Substitutions in a nanobody directed at a DUF4286 family protein

The target is a DUF4286 family protein from Cytophagales: MIQYNLSLFFENSVEEKAILALRKIIVPEIEKQSFISRVYLFEITSHQEPDSKGFSLQCWIEPEFEKQLEIIEALVSGFLIEEFPNQHVYFPSQLKKL

The starting nanobody, numbered sequentially rather than by an antibody scheme, is: EVQLVESGGGLVQPGGSLRLSCAASGFSLSDIPFIGWVRRAPGKGEELVARIYPSVGFTSYADSVKGRFTISADISKNTAYLQMNSLRVEDTAVYYCAKGNLPNYGTYYGFDYWGQGTLVTVSS

All structures and binding effects here are model predictions, and experiments might show otherwise.

The first variant carries F58W in CDR2. The starting design has no reliable modelled pose, so the contacts of F58 are unknown. Predicted binding is improved, and the variant becomes the parent. W58 lies against target K17, A21 and I25, and its larger indole ring probably anchors the loop by covering more of this helical surface.

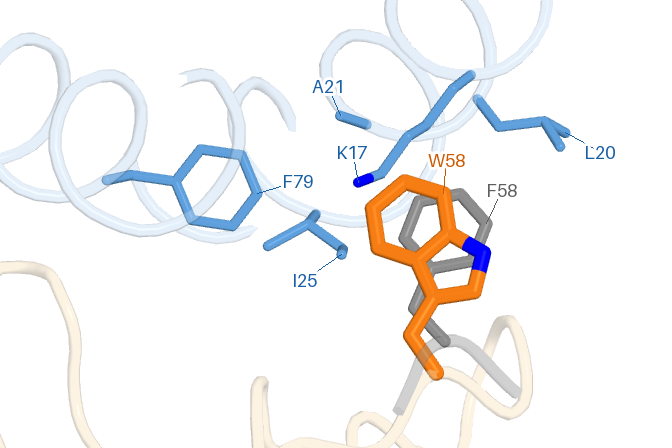
F58W beside target K17, L20, A21, I25 and F79, with the old side chain gray, the new one orange and target residues blue. The close-ups each come from a single predicted structure, whose polar contacts are dashed; the discussion ignores those that don't recur across predictions.

I32K in CDR1 and S55D in CDR2 introduce charges at two lightly engaged positions: binder I32 grazes target E29 and K32, and S55 grazes target K24 and I25. The pair is expected to hurt binding and is dropped. No dependable pose emerges. The new lysine may be repelled by target K32, or aspartate may be costly to bury near I25, but the effects cannot be separated.

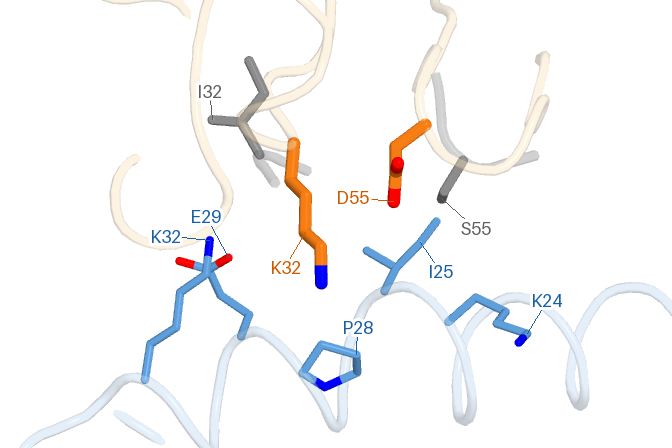
I32K and S55D with target K24, I25, P28, E29 and K32.

Y53R and Y105M replace two tyrosines. In CDR2, Y53 rests on target I25, F79 and E83 and hydrogen-bonds to E83, while Y105 in CDR3 covers target G78 and F79. The modelled interaction gets much weaker, so the parent stays. The variant cannot be placed reliably. Although arginine could in principle pair with E83, neither replacement offers an aromatic ring, which the surface around F79 may favor.

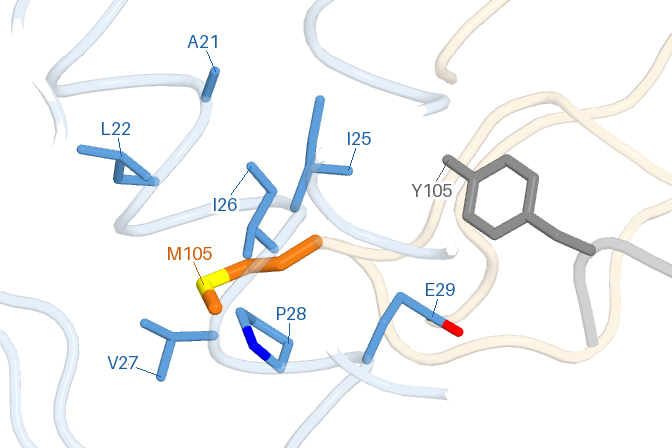
Y105M, overlaid on the parent's pose, with target residues including A21, I25 and E29.

The next variant combines P33M, at a CDR1 proline that contacts target E29, with Y53Q, at the tyrosine touching target I25, F79 and E83. Predicted binding is sharply reduced, and neither substitution is kept. The new contacts are uncertain. Glutamine can still form hydrogen bonds but lacks the ring's broad face, and losing proline may also loosen CDR1.

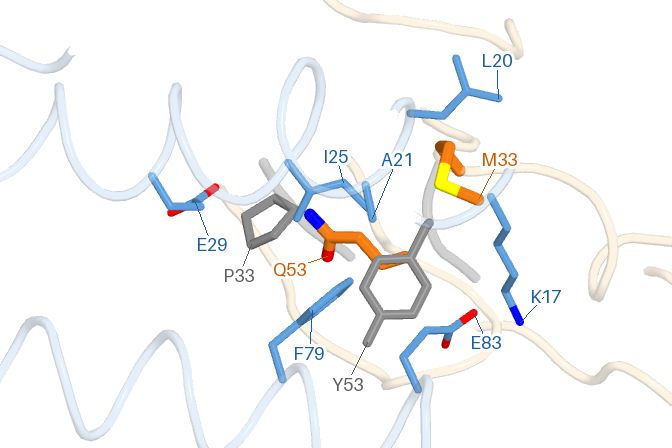
Y53Q and P33M with target residues including I25, E29, F79 and E83.

Y53R is then paired with W58E, putting charges in place of the tyrosine bonded to target E83 and the tryptophan lying on target K17, A21 and I25. This is predicted to destabilize the complex greatly, and the parent is retained. No clear binding mode remains, plausibly because charged side chains are poor partners for the nonpolar surface around target I25 that both rings share.

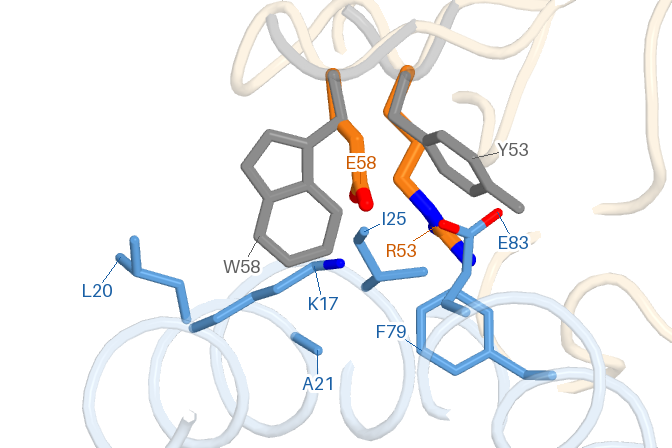
W58E and Y53R, overlaid on the parent's pose, with target K17, L20, A21, I25, F79 and E83.

P33Y alone exchanges the compact proline next to target E29 for a bulky aromatic residue. Predicted binding falls steeply, and the variant is set aside. With no trustworthy pose to inspect, the cause can only be inferred: binder position 33 may have little spare room, or CDR1 may depend on proline's constrained backbone.

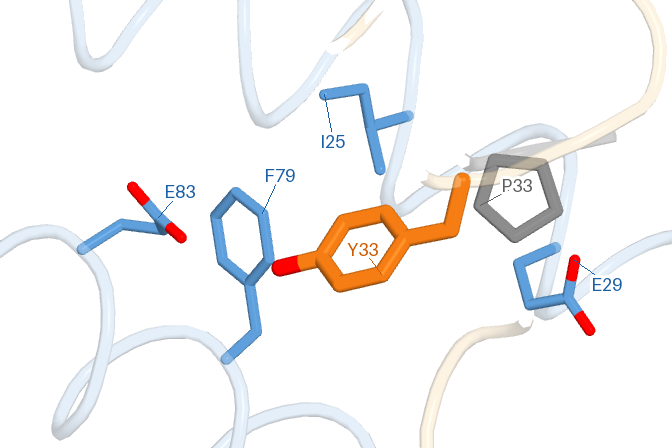
P33Y with target I25, E29, F79 and E83.

G106P alters a CDR3 glycine that makes no consistent contact with the target. The substitution is expected to hurt considerably and is not carried forward. The nanobody loses its defined placement, which direct contacts do not explain. Glycine allows backbone angles that proline forbids, so the loop may no longer present its neighboring side chains to the target.

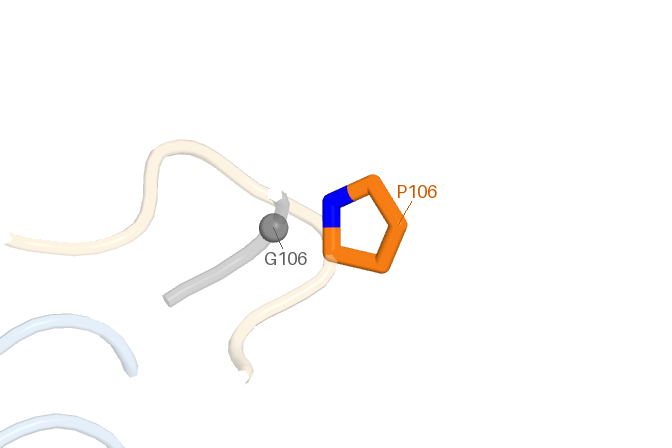
G106P, with no target residue near enough to be drawn.

Another variant joins P33Y to Y105K, changing the proline beside target E29 and the tyrosine over target G78 and F79. The modelled interaction is far weaker than that of the parent, which stands. No new contacts can be assigned. Because P33Y is strongly unfavorable by itself, this result says little about lysine at position 105.

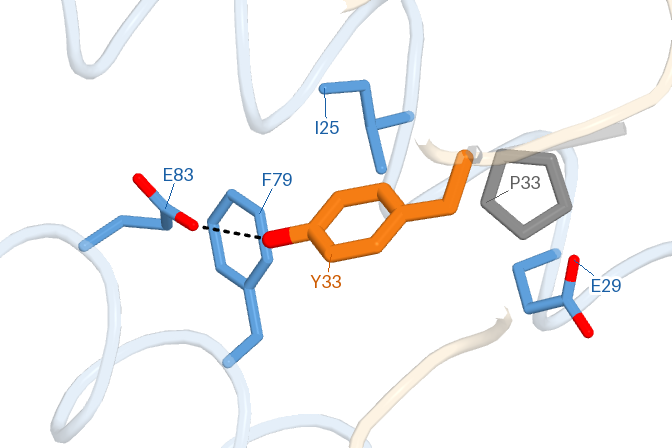
P33Y in the double variant, with target I25, E29, F79 and E83.

S55R and L102F enlarge two side chains: the serine that brushes target K24 and I25, and a CDR3 leucine that sits against target E29 and L75. Predicted binding is reduced, and both are discarded. The pose is unresolved. Arginine would bring positive charge near target K24, and a rigid phenyl ring may not fit the leucine's space; either could be responsible.

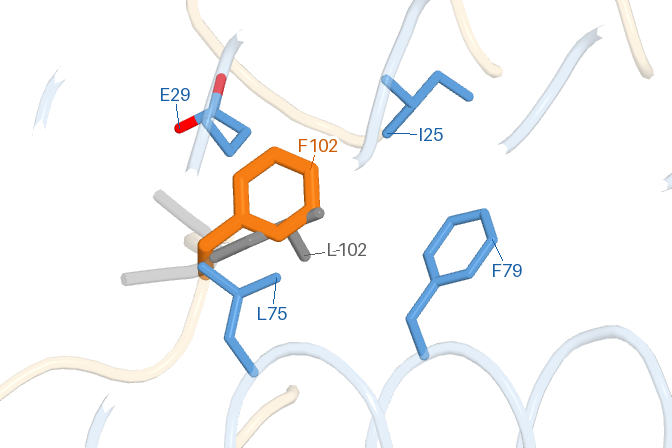
L102F with target I25, E29, L75 and F79.

I32D and L102N make two aliphatic positions polar. Binder I32 lightly touches target E29 and K32, and L102 meets target E29 and L75. A large destabilization is predicted, leaving the parent in place. The model finds no convincing arrangement. Asparagine probably gives up nonpolar contact with L75 and aspartate may be repelled by E29, though neither is tested alone.

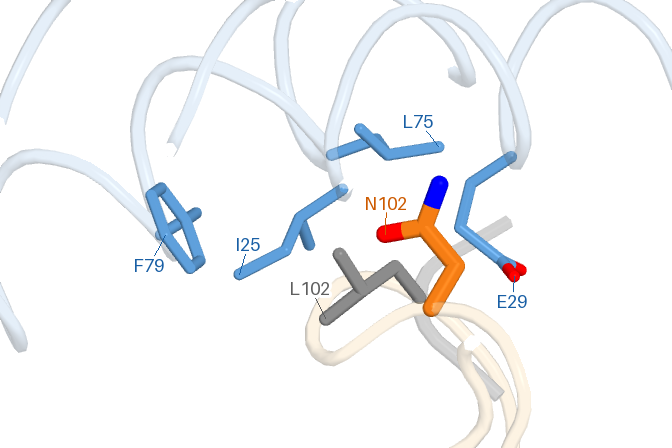
L102N, overlaid on the parent's pose, with target I25, E29, L75 and F79.

P103A and Y109F both fall in CDR3, where P103 leans on target L75 and Y109 has no lasting target contact. Together they are expected to help, and the variant becomes the parent. A103 only skims L75, F109 remains unengaged, and binder S55 gains a hydrogen bond to the backbone of target K24. Removing the proline may let the nanobody settle differently, but the gain cannot be assigned to one substitution.

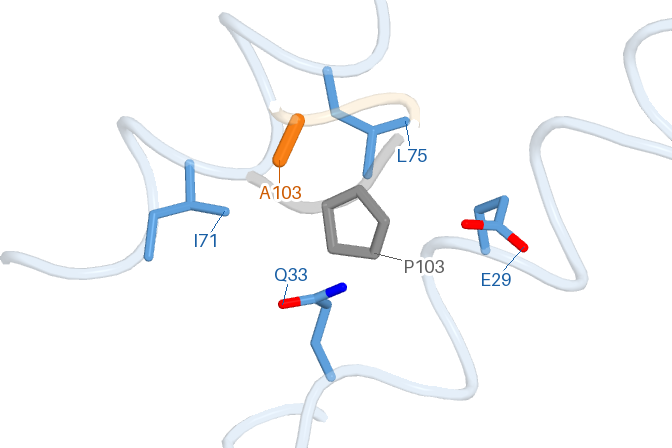
P103A with target E29, Q33, I71 and L75.

Y105F removes the hydroxyl from a ring that now contacts target G78, F79 and E82. The modelled interaction gets stronger, and the substitution is kept. F105 touches the same residues, which suggests that the ring supplies the useful contact. Target G78 has no side chain and leaves a flat patch of helix, where a hydroxyl may lose water without gaining a partner.

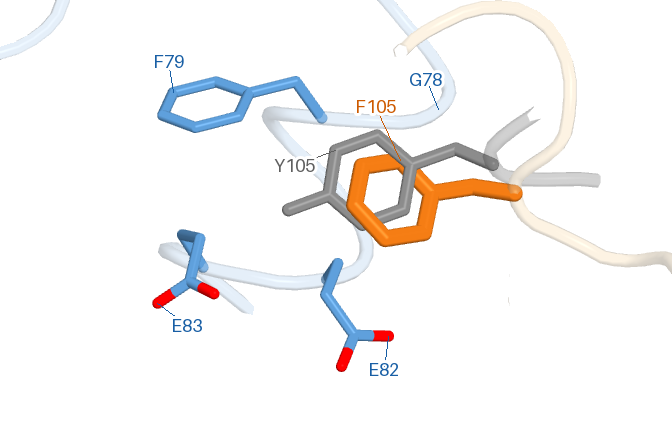
Y105F with target G78, F79, E82 and E83.

D31S removes a negative charge from a CDR1 residue whose backbone hydrogen-bonds to target K32. Predicted binding is essentially unchanged, so the parent keeps D31. Serine makes the same bond, consistent with a main-chain interaction that depends little on the side chain.

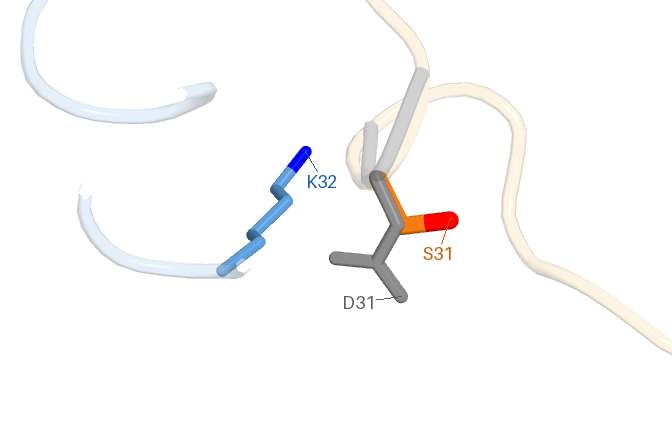
D31S with target K32.

T107R and Y108R place arginines at adjacent CDR3 positions, neither of which has a persistent target contact. The pair is predicted to stabilize the complex and passes into the parent. The arginines form no steady contacts either, so the interface offers no direct explanation. Longer-range attraction to the target, which is acidic overall, is one possibility.

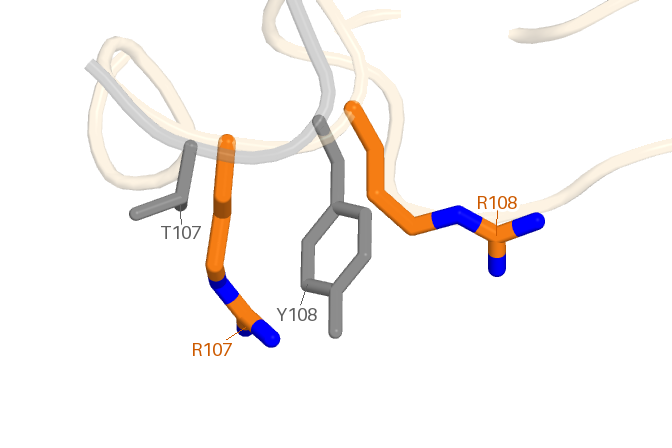
T107R and Y108R, with no target residue near enough to be drawn.

A103L lengthens the CDR3 side chain that only just reaches target L75. Predicted binding improves, making this variant the parent. L103 fits against target I71, A74 and L75, and its branched hydrocarbon probably buries a nonpolar stretch of helix that alanine is too short to cover.

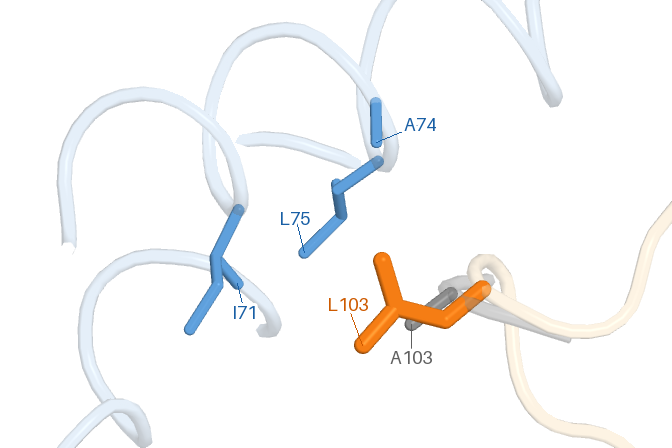
A103L with target I71, A74 and L75.

W58M puts a flexible side chain in place of the indole, which in this parent spans target K17, L20, A21 and I25. The modelled interaction weakens, and W58 is retained. M58 still touches K17 and I25 but trades L20 and A21 for target F79 and E83. Binder S60 gains a hydrogen bond to target E83, while S55 loses its bond to target K24 and L103 loses contact with target A74. The broad ring therefore seems to help position the whole nanobody.

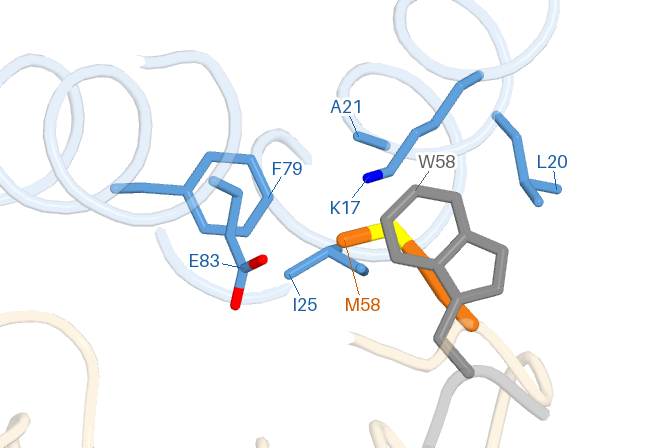
W58M with target K17, L20, A21, I25, F79 and E83.

P33L and L102I keep both positions nonpolar. P33 adjoins target E29, and L102 now nestles among target I25, E29, L75 and F79. Predicted binding is greatly reduced, and the parent is kept. No reliable pose is obtained. The loss matches every other variant that replaces P33, although isoleucine, which branches closer to the backbone, may also fit poorly at position 102.

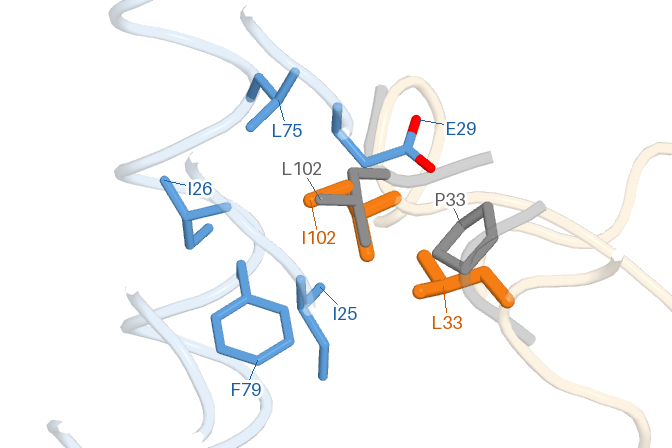
L102I and P33L with target I25, I26, E29, L75 and F79.

The best design overall carries F58W, P103L (by way of alanine), Y105F, T107R, Y108R and Y109F. Its predicted binding is far better than that of the starting nanobody, and its interface is modelled with moderate confidence. Its sequence is: EVQLVESGGGLVQPGGSLRLSCAASGFSLSDIPFIGWVRRAPGKGEELVARIYPSVGWTSYADSVKGRFTISADISKNTAYLQMNSLRVEDTAVYYCAKGNLLNFGRRFGFDYWGQGTLVTVSS

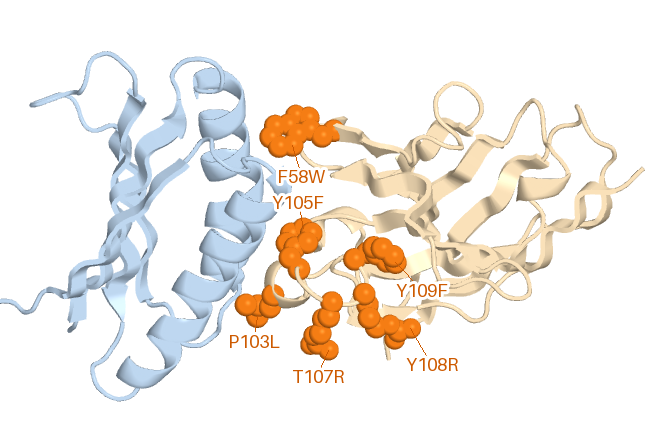
The final complex, with the target pale blue, the nanobody pale orange and side chains that differ from the start as orange spheres.

The predictions favor a binder that covers the nonpolar faces of the target's helices with aromatic and aliphatic side chains. Tryptophan is preferred at binder position 58, over target K17, L20, A21 and I25; leucine at 103, over target I71, A74 and L75; and phenylalanine at 105, over target G78, F79 and E82. Binder Y53 and L102 both meet target I25 and F79 and appear worth keeping, although they are only ever replaced alongside other residues. Polar contacts complete the modelled site: binder R51 forms salt bridges with target E82 and E83, Y53 hydrogen-bonds to target E83, S55 to the backbone of target K24, and the backbone of D31 to target K32.

The predictions also favor keeping binder P33 and G106, probably for loop shape, and placing arginines together at 107 and 108, outside the direct contacts. They argue against larger residues at 33, proline at 106, methionine at 58, and combinations that put charged or polar side chains in place of the rings and leucine at the center of the interface.